Side-chain edits in a minibinder for an Imm50 family immunity protein

The target was an Imm50 family immunity protein from Betaproteobacteria.

Target sequence: MNPPVEAYAFIDNHSAVLQVFGCWPSFHDDELHRVVMDRERRHANGAYYPSIELTVRGWNMTSDVTEEGVYRLESDSLVHFLFEEVTEVEFDGLNHQNVLSGLDFELEATGDGDASLLSVELCHCYGLSGSFKARRATVLRVAPFSEHPAASPG

Starting sequence of the 76-residue minibinder: PTYYAIDGLAVRPLRDGRSDRHYANIYERDPDLKSSYQLQLVEAREIPPTDGMSEAELERALAEAVDAYLRAEGRR

Modelled complex:
């Protein structure tokens, strides 16, 4: 009967997301900008494992309405996730829109309570849907979003 | 992204990348929600393709979608 631990607490450096948005977001309406699947990472013993990086653009909507009749947004940011030792990977429907209705996390017990396994679901709202499980997860960084990429280093 | 403020609601025009249909996503603001943004999607109503619309044409299409939603809810 113990209440479940919030799944996002499993994600290393999750506080970076809390600091920017004020809470753990549902990621509804957020934009999935990038997915990277990488199979070249290795454990200390040399064995390979797969990883997934997700880059999600999110913001907070304020109650302020501009002269143009639109809500003012703030904290427009890219959240960079790394998921390691991923399994059961399914993705469908990648497109130019890639809006989410949610990015959902759930902790699962593995076997007799040994390691936790994080279940990750991308719930689409006109974009990519998918799911996978990961043994480790990290917020690599949360950075301000800019539509004008910084001047390219030569 | 742009959320239009129409009749106290937030409305986001989106193109469905799977079907290429266009939608007005209509939200109610709920300050008691624990979700980020405190928005509840209450209607996804298809609108005409927005490619080539002027800003005024887009705002009209969104306002018509909101009006239809509010009438269906008995609030107009």
């Amino acid at each position: 009967m113990n209440p479940p631990v919030e799944a996002y607490a499993f994600i290393d450096n999750h506080s970076a997301v809390l600091q920017v948005f004020g809470c753990w977001p549902s990621f509804h309406d957020d934009e999935l900008h990038r997915v990277v699947m990488d199979r070249e990472r290795r454990h200390a013993n040399g064995a390979y494992y797969p990883s997934i990086e997700l880059t999600v653009r999110g913001w907070n909507m304020t109650s302020d309405v501009t002269e143009e009749g639109v809500y003012r947004l703030e904290s427009d940011s890219l959240v960079h996730f790394l998921f390691e030792e991923v399994t059961e990977v399914e993705f469908d429907g990648l497109n130019h829109q890639n809006v989410l209705s949610g990015l959902d996390f759930e902790l699962e017990a593995t076997g007799d309570g040994d390691a936790s396994l994080l279940s990750v679901e991308l719930c689409h709202c006109y974009g990519l849907s998918g799911s996978f499980k990961a043994r480790r997860a990290t917020v690599l960084r949360v950075a301000p979003f800019s539509e004008h990429p910084a001047a390219s280093p030569g | 992204p742009t959320y239009y403020a129409i009749d106290g609601l937030a409305v986001r025009p989106l193109r469905d990348g799977r079907s290429d249909r266009h939608y007005a996503n209509i939200y109610e603001r709920d300050p008691d929600l624990k979700s980020s943004y405190q928005l509840q999607l209450v209607e996804a109503r298809e609108i005409p393709p927005t490619d080539g619309m002027s800003e005024a044409e887009l705002e009209r299409a969104l306002a018509e979608a909101v009006d239809a939603y509010l009438r269906a809810e008995g609030r107009r």

All structures and binding effects described here were computed, and would need experiments to confirm them.

Step 1 was Y27V, in the binder's third strand, and for this binder it was predicted to be binding-neutral. Tyr27 had lain against the target's Asp29 and hydrogen-bonded to it, whereas the shorter valine hardly reached that residue. A hydrogen bond often adds little when water can take its place, which may have been the case here. The starting design remained the current lead.

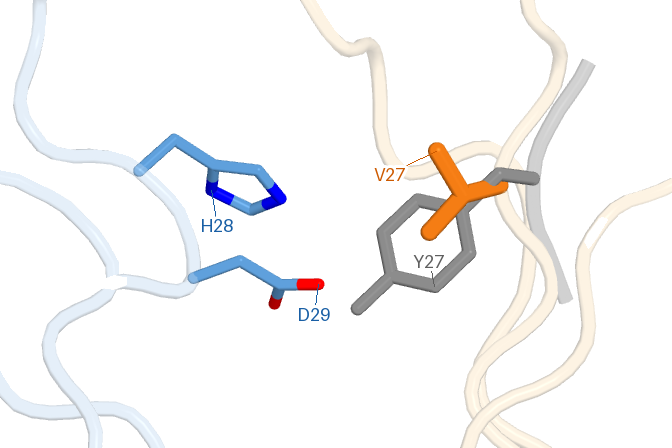
Y27V beside the target's His28 and Asp29, with the old side chain in gray, the new one in orange and target residues in blue. In every panel, a dashed line is a polar contact in that particular model; a bond that most other predictions lack is treated as absent in the text.

In step 2, E59R in the binder's first helix seemed favorable to predicted binding. Glu59 had only grazed the target's Glu68, while arginine hydrogen-bonded to that residue's backbone. The binder's Ser36 also came into contact with the target's Asn60. Trading a negative charge for a long, positive hydrogen-bond donor probably suited this acidic neighbor. The variant became the current lead.

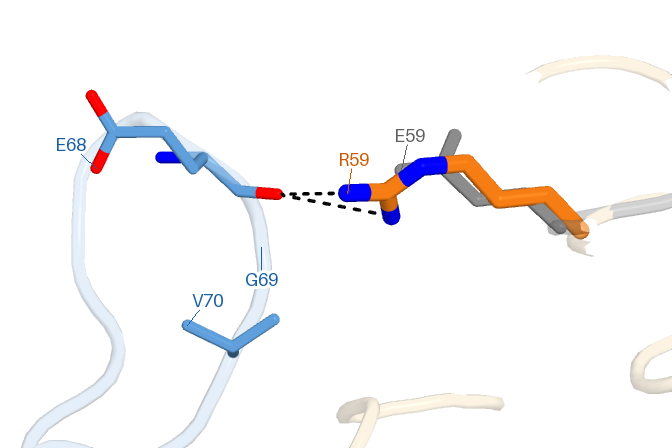
E59R with the target's Glu68, Gly69 and Val70.

Carrying R18E, the edit in step 3, the binder was greatly impaired in predicted binding relative to the current lead. From the loop after the second strand, Arg18 had formed a salt bridge with the target's Asp92 and hydrogen bonds to its His124, Ser129 and the backbone of Asp92 and Gly127. The glutamate variant could not be placed reliably on the target, so its contacts were unknown. Glutamate cannot donate those bonds and would be expected to repel Asp92, a plausible cause of the drop. Arg18 was kept.

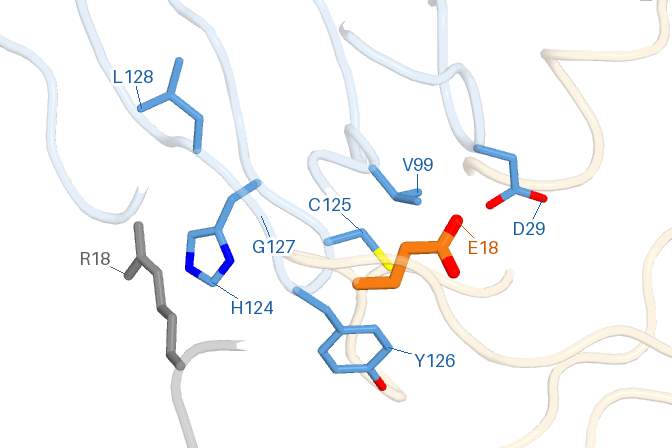
R18E laid onto the earlier design's pose, with target residues including His124, Tyr126 and Gly127.

The Y23W variant of step 4 was no different from the current lead in computed binding. At this position in the binder's third strand, tyrosine and tryptophan both rested against the target's Tyr126, although the backbone hydrogen bond from the binder's Gly17 to that residue was lost. The larger ring apparently offered nothing extra, and the edit was set aside.

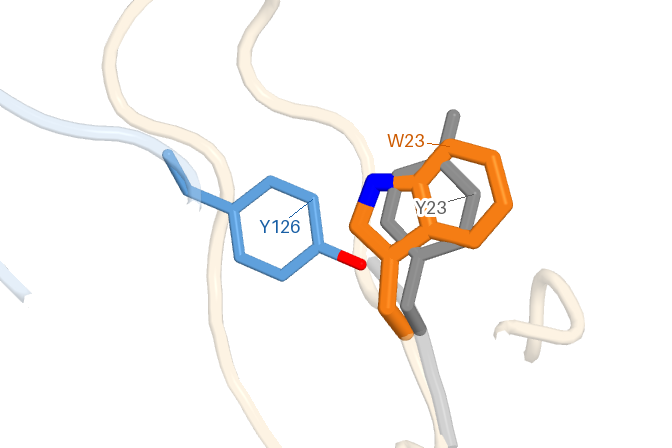
Y23W next to the target's Tyr126.

Step 5 was R12A, in the second strand, and it was predicted to hinder binding. The binder's Arg12 had made a salt bridge with the target's Glu31, hydrogen-bonded to the backbone of its Asp29 and leaned on its Trp59. Alanine held no lasting contact, and other contacts went too, including that of the binder's Ala10 with the target's Met61. This acidic patch seemed to reward arginine's reach and charge, so Arg12 stayed.

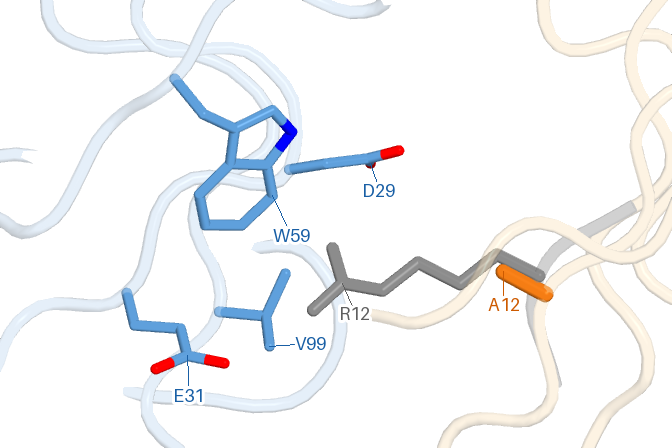
R12A with the target's Asp29, Glu31, Trp59 and Val99.

In step 6, L39R in the binder's fourth strand appeared inconsequential for modelled binding. Arginine kept leucine's contact with the target's Met61, and its backbone gained a hydrogen bond to the target's His28. Meanwhile the binder's Gly17 and Arg18 lost hydrogen bonds to the target's Tyr126 and Gly127, respectively. Gains and losses may have cancelled, and the current lead stood.

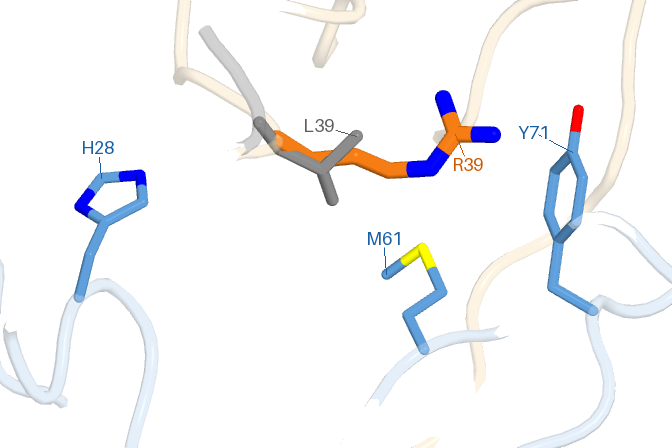
L39R with the target's His28, Met61 and Tyr71.

With L14Y in step 7, the binder's predicted binding was impaired. Leu14, in the second strand, had sat against the target's Tyr126. Tyrosine kept that contact, touched the target's Val99 and hydrogen-bonded to its Asp29. However, the binder's Gly17 and Tyr23 lost their contacts with Tyr126, and its Arg15 parted from the target's His96. The bulkier ring may have cost its neighbors more than it earned, and the edit was dropped.

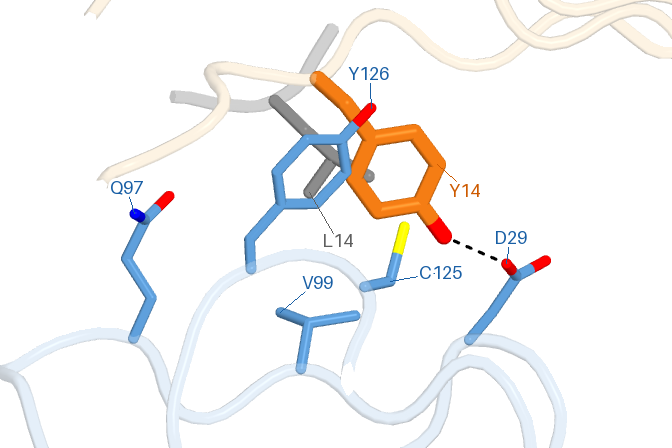
L14Y among the target's Asp29, Gln97, Val99 and Tyr126.

The L39W variant of step 8 was predicted to be a stronger binder than the current lead. Where leucine had rested on the target's Met61 alone, tryptophan also covered Ser63 and Tyr71, hydrogen-bonded to the backbone of Thr62 and used its own backbone to bond with His28. Nearby, the binder's Tyr37 gained hydrogen bonds to the target's backbone at Trp24 and Ser26, though some contacts elsewhere lapsed. Since the long arginine had brought no benefit, the broad, flat ring was probably what suited this surface. The current lead now carried E59R and L39W.

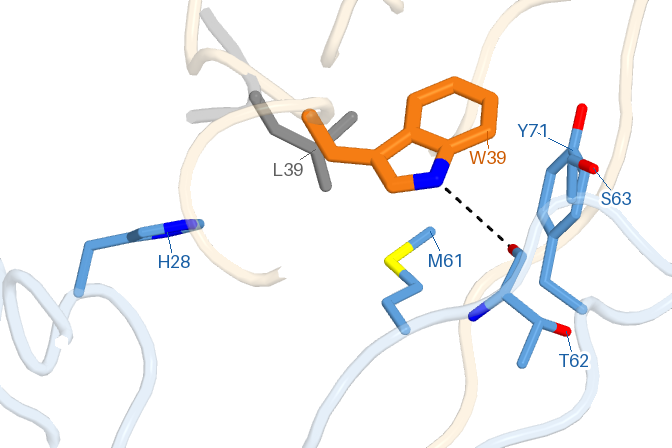
L39W with the target's His28, Met61, Thr62, Ser63 and Tyr71.

Step 9 was R15W, in the second strand, and for this binder it was computed to help binding. Arg15 had engaged the target only through a hydrogen bond from its backbone to Gln97. Tryptophan preserved that bond and lay across the target's Asn95, His96 and Gln97, while the binder's Arg12, Leu14 and Arg18 picked up packing contacts. Even polar side chains have flat faces for a ring to rest on, which may explain the gain. R15W joined the current lead.

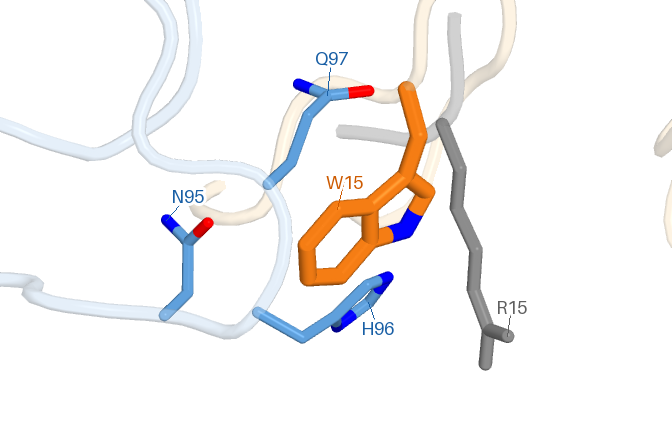
R15W alongside the target's Asn95, His96 and Gln97.

In step 10, the loop edit S35L seemed to be of no consequence for predicted binding. The binder's Ser35 had hydrogen-bonded to the backbone of the target's Phe21. Leucine, lacking a hydroxyl, settled against the target's Gly22 and Cys23 instead. This looked like an even trade of a polar contact for a nonpolar one, and it was not carried forward.

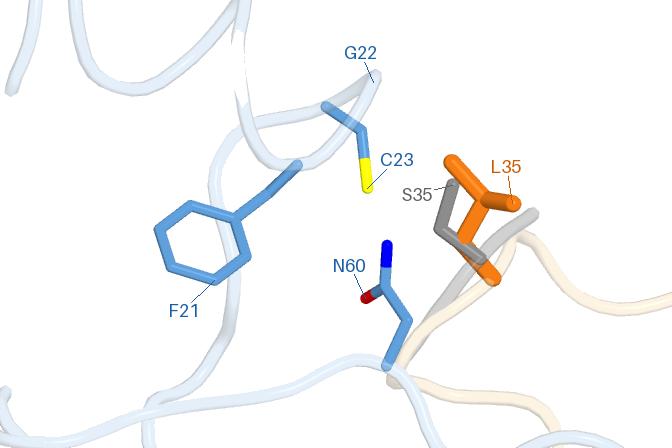
S35L with the target's Phe21, Gly22, Cys23 and Asn60.

Carrying R59K in step 11, the binder was unchanged in expected binding. Lysine reached from the helix to the backbone of the target's Glu68 and made a hydrogen bond, as arginine had. That suggested the earlier gain over glutamate came from features the two share, such as length and positive charge. The current lead retained Arg59.

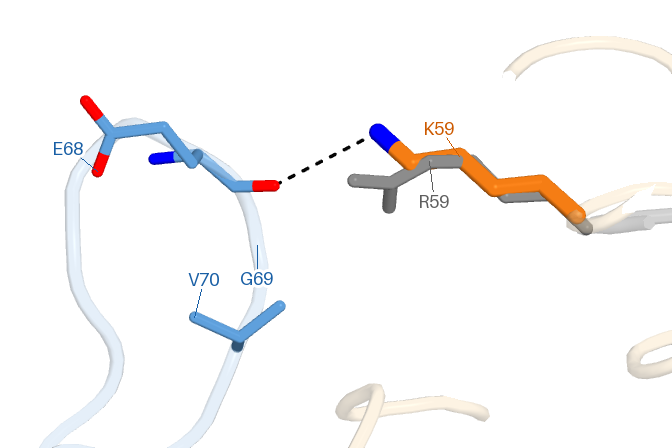
R59K near the target's Glu68, Gly69 and Val70.

The Y37R variant of step 12 was predicted to bind about as well as the current lead. The binder's loop residue Tyr37 had nestled against the target's Cys23, Pro25 and Ser26 and hydrogen-bonded to the backbone of Trp24 and Ser26. Arginine merely brushed Pro25 and Ser26. The contacts did not explain why losing so much cost so little. Tyr37 stayed.

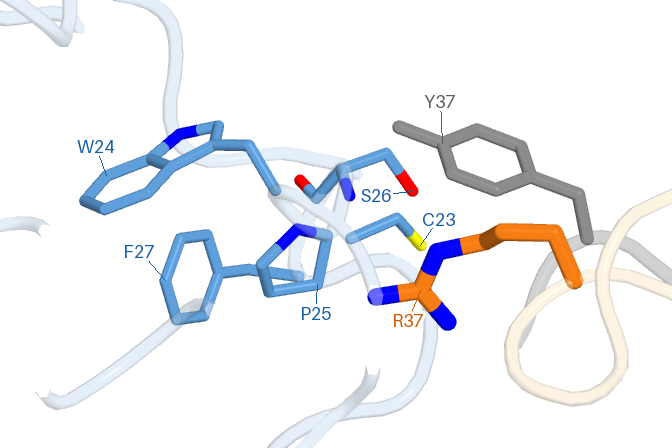
Y37R beside the target's stretch from Cys23 to Phe27.

Step 13 was G8W, in the loop between the binder's first two strands, and it was modelled as binding-neutral. Glycine had scarcely met the target's Tyr71, and tryptophan did no more. A large ring presumably had little to offer without a surface to settle on. The edit was left out.

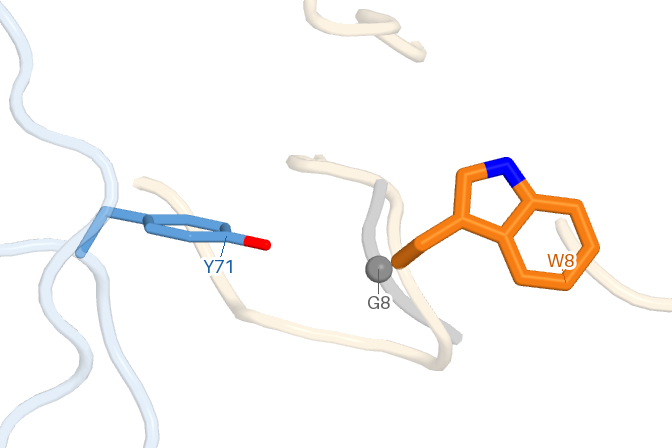
G8W and the target's Tyr71.

In step 14, Y3I in the binder's N-terminal loop appeared unfavorable to predicted binding. Tyr3 had hydrogen-bonded to the target's Asp29 and Trp59 while fitting among its Trp59, Met61, Tyr71 and Leu73. Isoleucine kept the backbone pairing with Tyr71 and the packing against Trp59 and Met61, but lost the rest. The site seemed to favor a ring tipped with a hydroxyl, though this edit could not separate those features. Tyr3 was retained.

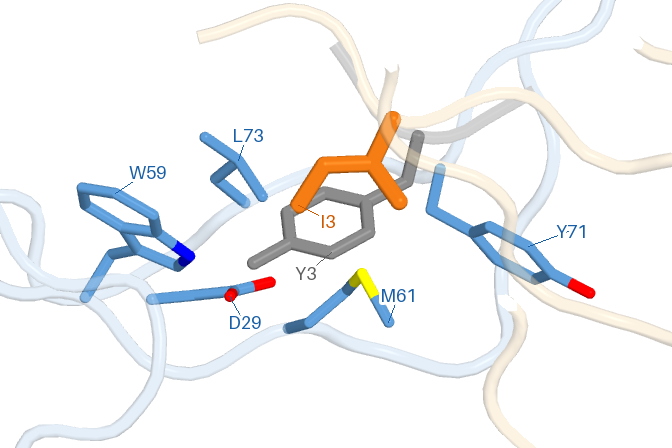
Y3I among the target's Asp29, Trp59, Met61, Tyr71 and Leu73.

With G17D in step 15, the binder's computed binding was essentially unchanged. Its loop residue Gly17 had made a backbone-to-backbone hydrogen bond with the target's Tyr126. Aspartate gave that up, and instead touched and hydrogen-bonded to the target's Asn95. One attachment may simply have replaced the other, and the current lead kept its glycine.

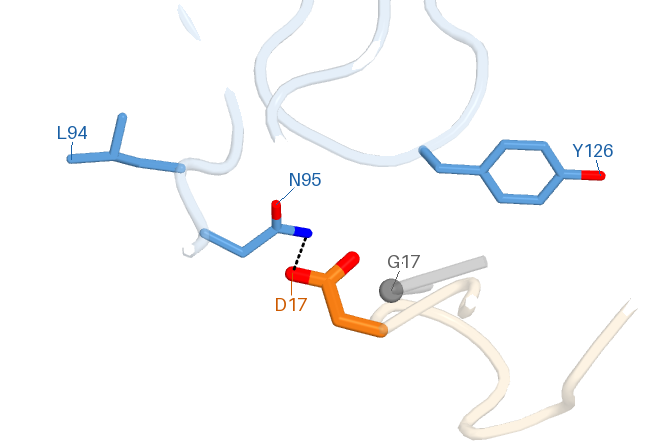
G17D with the target's Leu94, Asn95 and Tyr126.

The S35A variant of step 16 was no different from the current lead in predicted binding. Alanine lost serine's hydrogen bond to the backbone of the target's Phe21 and only skimmed the nearby surface. Together with S35L, this suggested that the bond was worth little, even with no new packing to replace it. Ser35 remained.

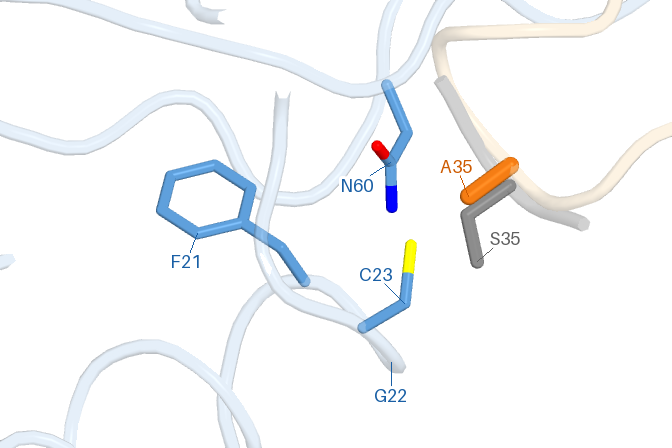
S35A near the target's Phe21, Gly22, Cys23 and Asn60.

Step 17 was R29K, in the third strand, and it was predicted to hinder binding. The binder's Arg29 had rested against the target's Ser63, whereas lysine hydrogen-bonded to it. Elsewhere, the binder's Trp15, Arg18 and Lys34 lost their packing against the target's Gln97, Gly127 and Cys23, respectively. With the charge unchanged, arginine's flat tip may have helped seat the binder, although the local contacts alone did not account for the result. The edit was dropped.

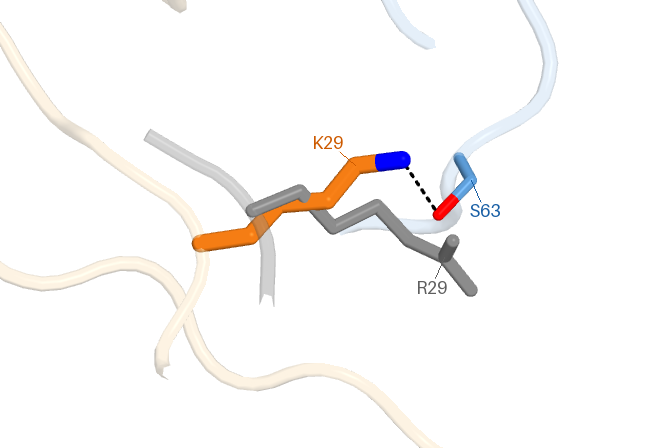
R29K next to the target's Ser63.

In step 18, D16E in the binder's second strand seemed inconsequential for computed binding. Aspartate and glutamate both lay against the target's Tyr126. Neighboring contacts shuffled, with the binder's Leu14 exchanging the target's Val99 for Gln97, but the extra length brought no apparent advantage. The current lead did not change.

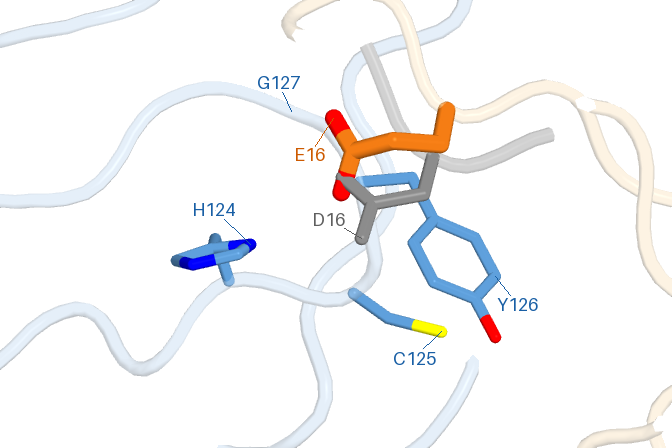
D16E with the target's His124, Cys125, Tyr126 and Gly127.

The best design overall was the one from step 9, which combined E59R, L39W and R15W and ranked far above the start in predicted binding. Its interface was modelled with confidence.

Final sequence: PTYYAIDGLAVRPLWDGRSDRHYANIYERDPDLKSSYQWQLVEAREIPPTDGMSEAELRRALAEAVDAYLRAEGRR

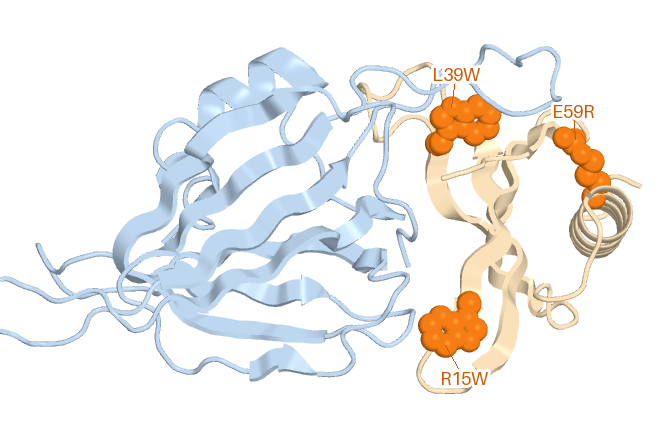
The whole final complex, with the target in pale blue, the binder in pale orange and the side chains changed by R15W, L39W and E59R as orange spheres.

Against this target, the predictions favored long, positive side chains at several binder positions. Arg12 paired with the target's Asp29 and Glu31, Arg18 engaged its His124 and Gly127 in the final design, and either arginine or lysine at binder position 59 reached the backbone of its Glu68. At binder position 29, beside the target's Ser63, arginine was preferred to lysine.

They also favored aromatic rings where the target offered a surface to cover. The binder's Tyr3 linked the target's Asp29 to the patch around Trp59, its Trp39 spread over the target's Met61, Ser63 and Tyr71, and its Trp15 lay along the target's loop from Asn95 to Gln97. Binder positions 8, 16, 17, 23, 27, 35 and 37 tolerated the edits tried without benefiting. The predictions argued most strongly against a negative charge at binder position 18, and also against trimming Arg12 to alanine, replacing Tyr3 with isoleucine or enlarging Leu14 to tyrosine.